Substitutions in a nanobody against an Immunity 51 family protein

The target is an Immunity 51 family protein from Flammeovirgaceae: MKTSKDLNIPENLQEIISKEEYWEDDQFFPLNISITYGYDGDKSYTSYQISFEPEDAFEEINNIIRELKGEVSGYEWEVLIRKYLELKDPKLEEYTNGDSEWETCVLWITSEDFFRKLLDHTIEVTINHALAYKLLS

The starting nanobody, numbered sequentially and not by an antibody scheme, is: EVQLVESGGGLVQTGDSLRLSCAASGSDLSDLISAWFRQAPGKQRELVARVNPAGRIKYADFAKVRFTISRDTAKQTVYLQMSSLRPEDTAVYYCAVADPTYNYWGQGTQVTVSS

In silico complex, binder last:
Amino acid sequence: MKTSKDLNIPENLQEIISKEEYWEDDQFFPLNISITYGYDGDKSYTSYQISFEPEDAFEEINNIIRELKGEVSGYEWEVLIRKYLELKDPKLEEYTNGDSEWETCVLWITSEDFFRKLLDHTIEVTINHALAYKLLS
Amino acid sequence: EVQLVESGGGLVQTGDSLRLSCAASGSDLSDLISAWFRQAPGKQRELVARVNPAGRIKYADFAKVRFTISRDTAKQTVYLQMSSLRPEDTAVYYCAVADPTYNYWGQGTQVTVSS
């Protein structure tokens, strides 16, 4: 099983982002990882993002969400992941930003170390059916 | 252990069609999401198409009209039918499969489209 230790951010990240606007990583397919630079006024920051479309994968968790909440969406997946983070790593939850839409769950963070934890937790949520059931009940 | 072997690549002319195959062993494709990715020289690898276990398909914008992903679960093979090929389709094409726990990648097959 892959973990955040398998995520290898390239040494020439800045060069790649300058040319392509993003660095994307598909090693965790069907999860998509994207890194870009953002700006808050004059300050720059690095944005580390996880995104996925629930309808394309994770059907056992999707079925639990449908049973307990009525519909599956990127918003409901973000809620599930945040409930997991509140239980397991509440400080991390505090630093986790959401940009989810109906079709896509999107989470991002500005610290690589925190992002690696977020990635590992997100992977766990995608496979832990019993915990998903408990969190959404 | 899942292993993936791509085949069907080669040198073709603009406007030609080409069918890529990906033979899977060690797992049942009907239980996996299957995908094709490509990587052109000097570019990042990008999704071409994917199909989930229920048969739902999604294509990248550039592939929506010209490419078709399919599966033959009896042969445990994933296909990418490419038509109206253009020089910008020149890339190494990779087969990938995944379940929630693991993902697996093939070695890639080269497609070169000449003018």

All structures and binding changes here come from computational prediction, not from measurement.

The first variant is A98P/Y102N, in CDR3. For binding to the target, it is predicted to be strongly detrimental. In the starting design, binder A98 rests against target F29 and binder Y102 against target M1. The variant cannot be placed reliably on the target, so its contacts are unknown. Proline may distort the backbone beside F29, and asparagine offers methionine less nonpolar surface, but the effects cannot be separated.

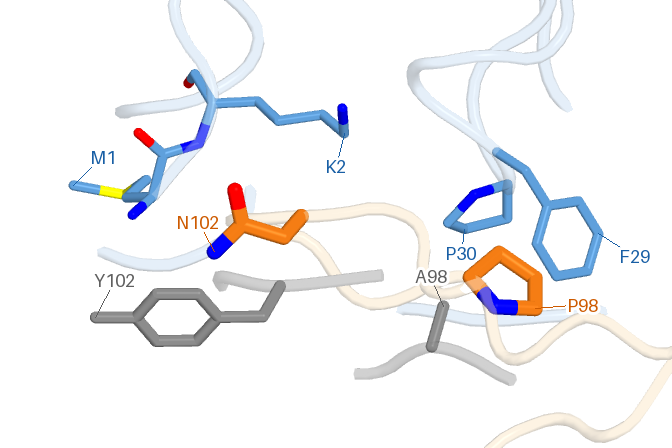
A98P/Y102N is laid onto the starting pose, with old side chains in gray, new ones in orange and target M1, K2, F29 and P30 in blue. Each close-up shows one of several predicted models, with close polar atoms joined by dashes; a bond that most other predictions lack is treated as absent in the text.

With N52H/K58N, the modelled complex seems much more loosely bound. In the starting CDR2, N52 hydrogen bonds to the backbone of target E55, and K58 forms a salt bridge with target E53. No dependable pose emerges for the variant, though giving up a positive charge beside an acidic patch is a plausible cost.

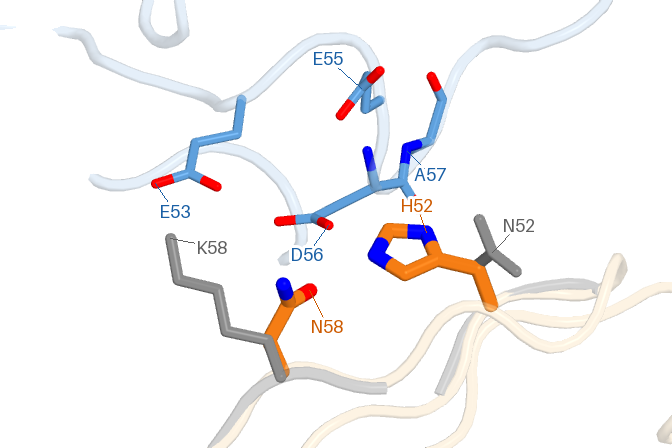
N52H/K58N is overlaid on the starting pose beside target E53, E55, D56 and A57.

P100G probably impairs binding, and by a large predicted margin. Binder P100, in CDR3, only grazes target F58, T126 and I127, and the variant's placement is uncertain, so contacts explain little. Proline restricts the backbone while glycine frees it, which suggests that loop shape matters here.

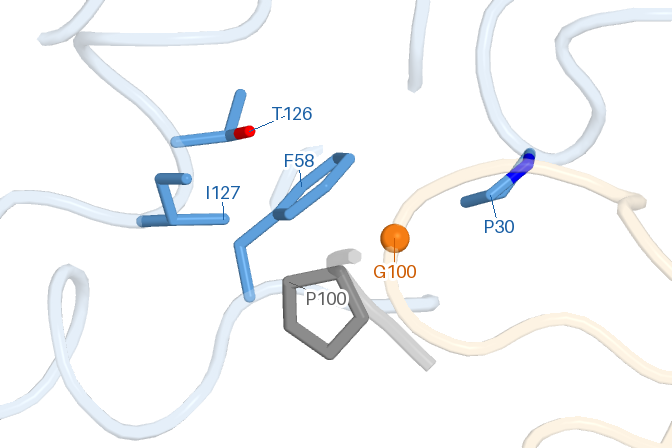
P100G is shown on the starting pose with target P30, F58, T126 and I127.

Once R50K/N103Y is made, the predicted interaction is severely undermined. Binder R50 in CDR2 forms salt bridges with target E53 and D56, while N103 in CDR3 hydrogen bonds to the target backbone at Q27 and F29. Lysine keeps the charge but lacks arginine's broad hydrogen-bonding head, and tyrosine is much bulkier than asparagine. Either could be responsible, and there is no trustworthy pose to decide between them.

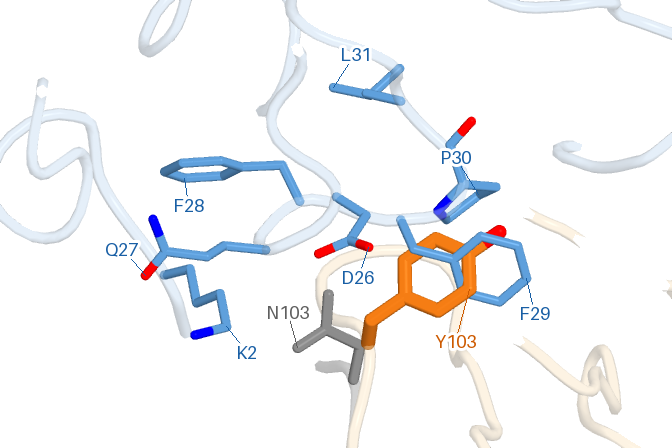
N103Y is laid onto the starting pose near target D26, Q27, F28 and F29.

Predicted engagement of the target by the R56K/T101V variant wanes sharply. Binder R56 in CDR2 pairs with target E55 and D56, and T101 in CDR3 touches target M1. The new contacts are unresolved. Both substitutions look mild, but lysine may not span the same carboxylates, and valine gives up a hydroxyl without adding reach.

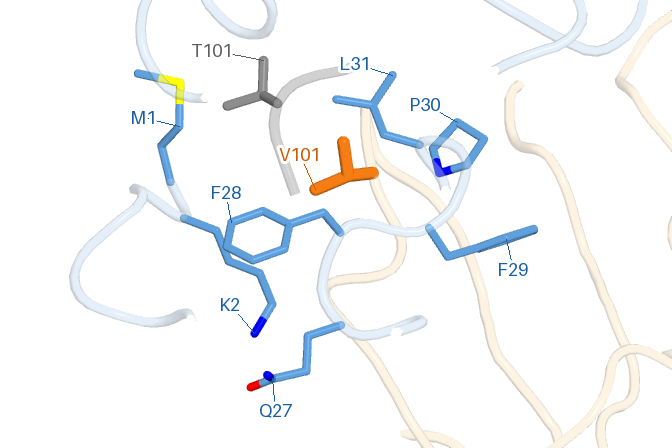
T101V is overlaid on the starting pose near target M1, F28, P30 and L31.

For binding to the target, I57T/Y102N is computed to be detrimental. Binder I57 in CDR2 has no persistent contact with the target, whereas Y102 lies against target M1. The variant has no settled binding mode, so the loss could reflect either that contact or an indirect effect on CDR2.

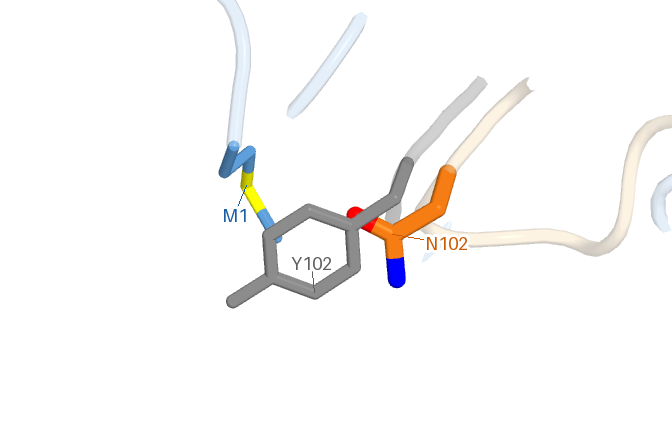
Y102N is shown with target M1.

With N52K/K58H, the complex seems far more loosely bound in the prediction. The substitutions replace the binder's hydrogen-bond partner for target E55 and its salt-bridge partner for target E53. Histidine is mostly uncharged at neutral pH, so the positive charge effectively moves from position 58 to 52. That appears to be a poor trade, although the pose is too uncertain to show why.

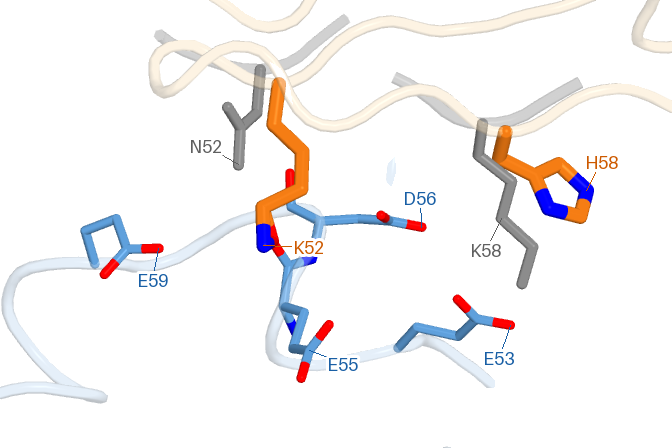
N52K/K58H is shown with target E53, E55, D56 and E59.

I33Y is expected to impair binding severely. Binder I33, in CDR1, sits against target F29 and D56. The tyrosine variant finds no reliable fit, and a reasonable inference is that its ring is too large for this space.

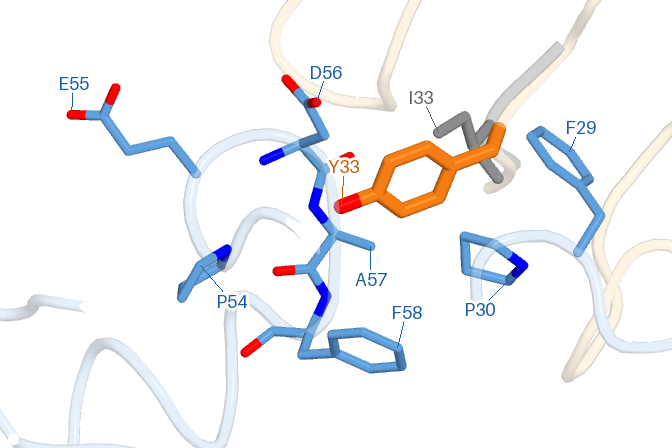
I33Y is laid onto the starting pose among target F29, P30, D56 and A57.

Once I33R is made, the modelled interaction is also badly undermined. Arginine could in principle pair with target D56, but no credible pose supports that. It also puts a long, charged side chain where isoleucine meets target F29, so this position seems to prefer a compact hydrophobic residue.

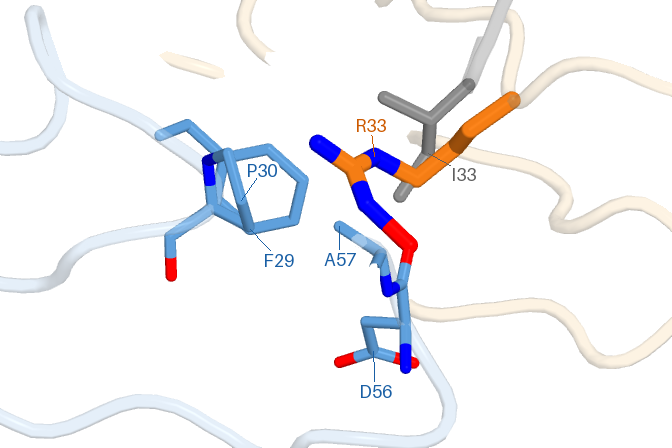
I33R is shown with target F29, P30, D56 and A57.

Computed engagement of the target by the P100M variant falls steeply. Methionine might seem suited to target F58 and I127, which the proline only brushes, but the variant cannot be positioned with confidence. A flexible hydrophobic chain apparently does not replace what the proline ring provides.

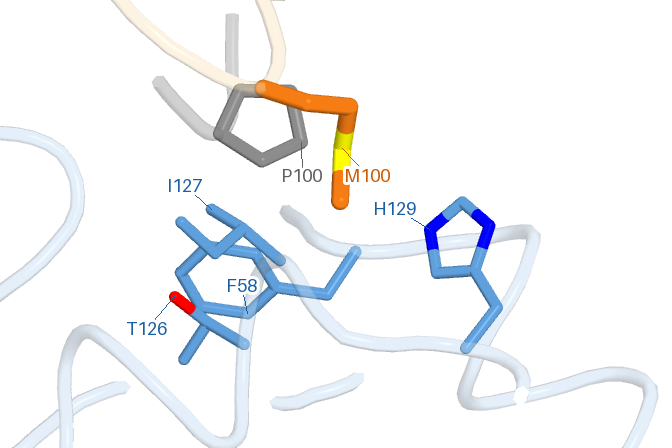
P100M is shown with target F58, T126, I127 and H129.

For predicted binding, T101S/Y102N is detrimental. Both original binder residues lean on target M1, and both replacements are smaller and offer less nonpolar surface, though their contacts are undetermined. Y102N has now appeared repeatedly in losing variants, but never alone, so its own share is unknown.

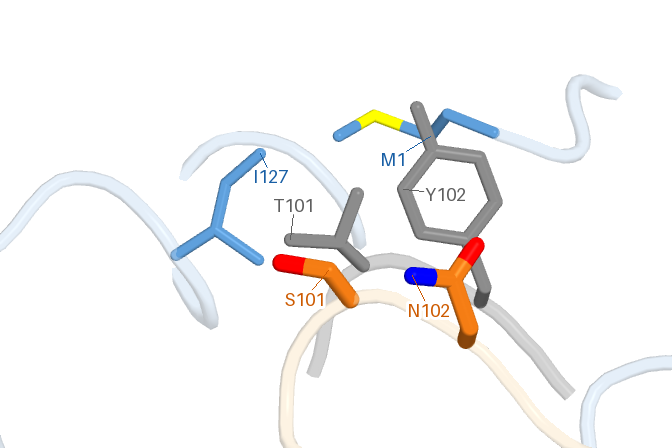
T101S/Y102N is shown with target M1 and I127.

P100S probably impairs binding, with a clear predicted loss that is smaller than for glycine or methionine. The pose is again uncertain, and proline's light contacts with target F58, T126 and I127 do not explain why serine costs less. The starting design is still the running best.

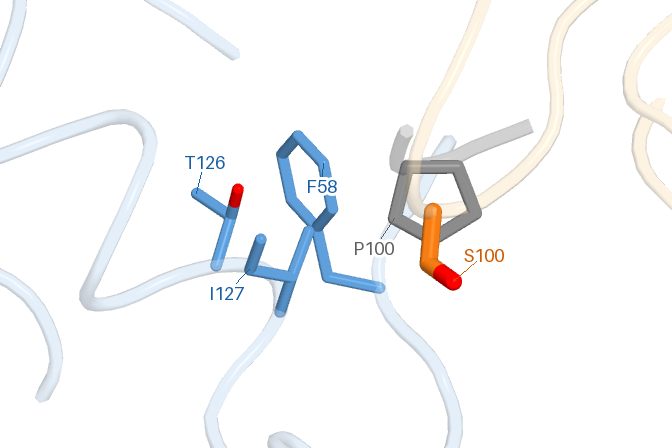
P100S is shown with target F58, T126 and I127.

Once T101Y/Y102P is made, the predicted interaction is greatly strengthened, and this variant becomes the running best. Where binder T101 reaches only target M1, Y101 also lies against target F28, F29, P30 and L31 in a loop, and I123 and I127 in a helix. It hydrogen bonds to the backbone of F28 and L31 as well. Tyrosine suits such a site, with a ring for the hydrophobic side chains and a hydroxyl for exposed backbone.

Binder P102 keeps only a faint contact with target M1, but may stiffen CDR3. Elsewhere, binder I33 shifts from target D56 to P30 and A57, and binder R45 settles against target D26. The contacts point to Y101 as the likelier source of the gain, but neither substitution is tested alone.

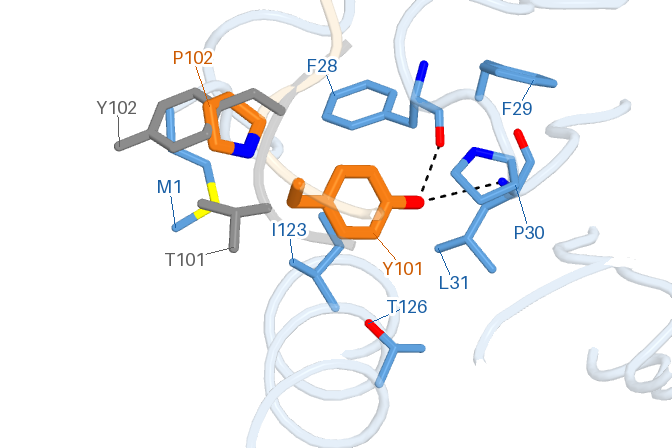
T101Y/Y102P is shown with target M1, F28, F29, P30, L31, I123 and T126.

Modelled engagement of the target by the N52R variant intensifies, and the substitution is carried forward. Binder R52 keeps the hydrogen bond to the backbone of target E55, lies along E55 and D56, and adds salt bridges to E53 and D56. A long, positive side chain probably helps by complementing this acidic cluster. Unlike the earlier N52K/K58H, this variant uses arginine and leaves K58 in place.

Around it, binder I33 returns from target P30 and A57 to D56, and binder A96 gains contact with target F29. Binder R56 no longer rests against target E55.

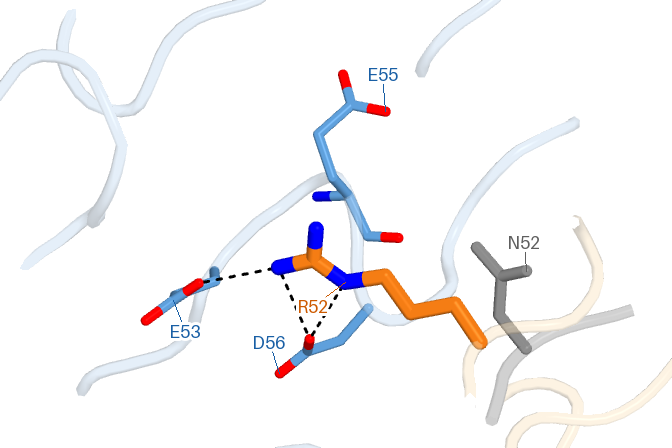
N52R is shown with target E53, E55 and D56.

For binding to the target, P100G on this new background is predicted to be strongly detrimental. Binder P100 now sits against target P30 and F58, whereas glycine only skims F29, P30, A57 and F58. Binder Y101 picks up a contact with F58, evidently without making up the difference. Since glycine also loses when the proline's contacts are slight, lost rigidity probably matters alongside lost packing.

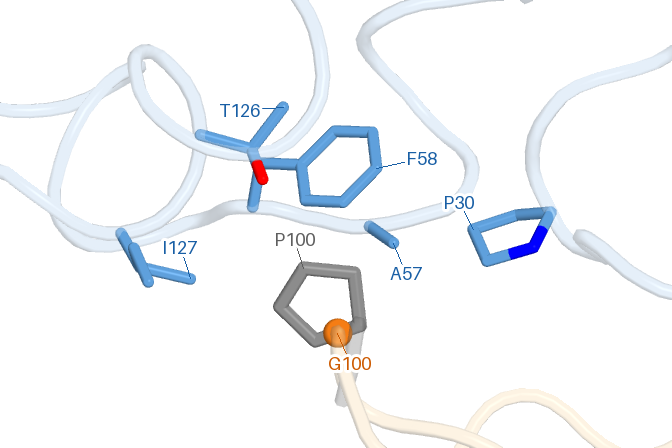
P100G is shown with target P30, A57, F58, T126 and I127.

With I33L/A54D, the modelled complex seems more tightly bound, and both substitutions join the running best. Binder L33 keeps isoleucine's contacts with target F29 and D56 and adds P30. Leucine has the same size but branches differently, so it may fit better while avoiding the bulk of tyrosine or the charge of arginine. Binder position 54, in CDR2, has no lasting target contact as either alanine or aspartate. The visible change is thus at 33, but an indirect contribution from D54 cannot be excluded.

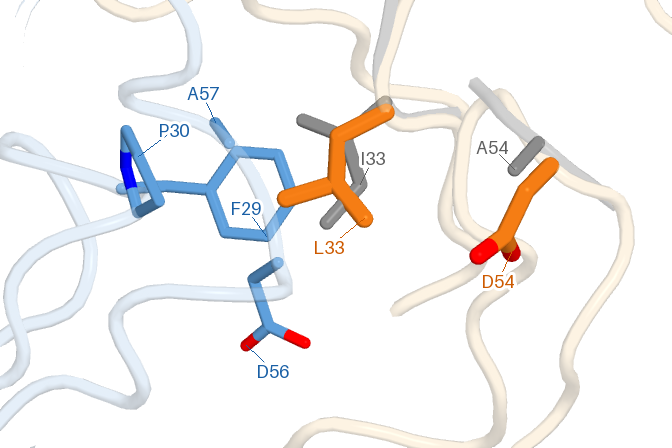
I33L/A54D is shown with target F29, P30, D56 and A57.

R52N/N103P probably impairs binding, and the computed loss is large. Back as asparagine, binder residue 52 hydrogen bonds to the backbone of target E55 and touches D56, but loses the salt bridges to E53 and D56. Binder P103 touches target F29, yet has neither a side-chain amide nor a backbone NH, and the hydrogen bonds to Q27 and F29 disappear. Packing is also lost between binder R45, A96 and A98 and target D26, F29 and P30, respectively. Undoing N52R likely explains part of the drop, and the proline may add to it.

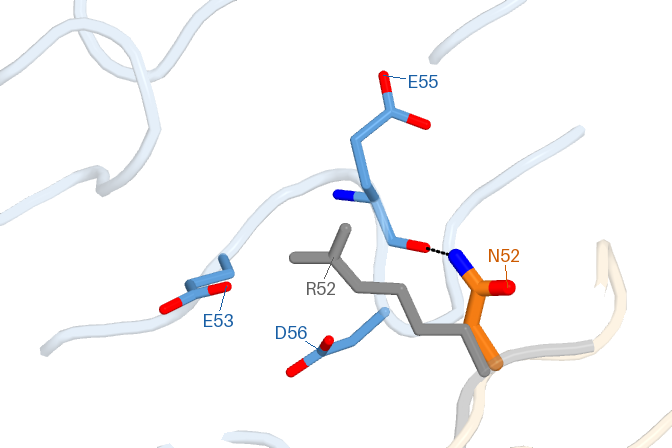
R52N is shown with target E53, E55 and D56.

Predicted engagement of the target by the R50G/N103G variant wanes greatly. Binder G50 makes no sustained contact, where arginine forms salt bridges with target E53 and D56. Binder G103 has a main-chain hydrogen bond to target F29 but none to Q27. Binder K58 gains a salt bridge to target D56, but R52 loses its packing against target E55, and P100 against target P30 and F58. Stripping both side chains seems to loosen the wider interface, with neither substitution isolated as the cause.

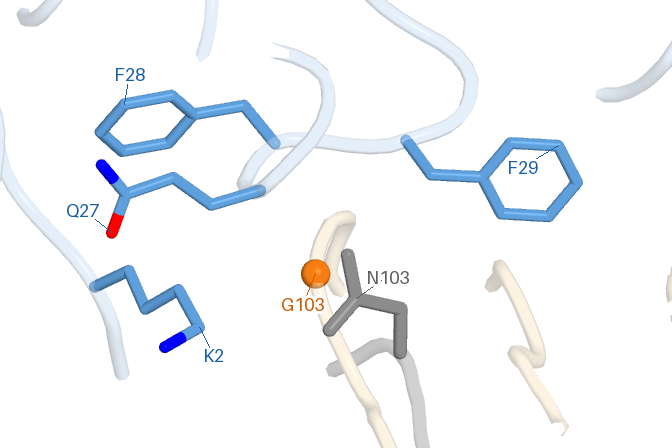
N103G is shown with target K2, Q27, F28 and F29.

The overall best design carries I33L/N52R/A54D/T101Y/Y102P and is predicted to bind far better than the start, with a confidently modelled interface. Its sequence is: EVQLVESGGGLVQTGDSLRLSCAASGSDLSDLLSAWFRQAPGKQRELVARVRPDGRIKYADFAKVRFTISRDTAKQTVYLQMSSLRPEDTAVYYCAVADPYPNYWGQGTQVTVSS

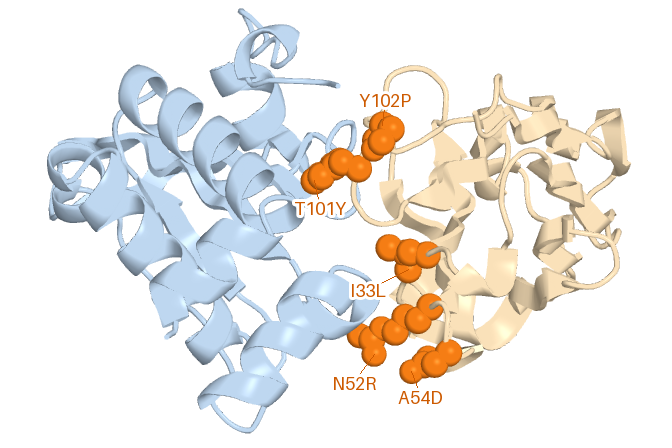
The whole final complex has the target in pale blue, the binder in pale orange and the side chains that differ from the start as orange spheres.

The predictions favor a binder that meets the target's acidic E53, E55 and D56 with long, positive side chains, here R50, R52, R56 and K58 in CDR2. For the hydrophobic surface, they favor tyrosine at binder position 101, paired with proline at 102, reaching between the target's F28 to L31 loop and its I123 and I127. Target F29 is surrounded by a medium aliphatic side chain at binder position 33, alanines at 35, 96 and 98, and framework F37.

They also favor keeping proline at binder position 100 and asparagine at 103, which hydrogen bonds to the target backbone. The framework contributes too, although it is never varied: Q44 meets target Y22 to E24, and R45 and W105 meet target D26. The clearest things to avoid are replacing P100 and putting a bulky aromatic or charged residue at 33. On the evidence of paired substitutions only, it also looks costly to shorten or neutralize the basic CDR2 residues, or to replace N103.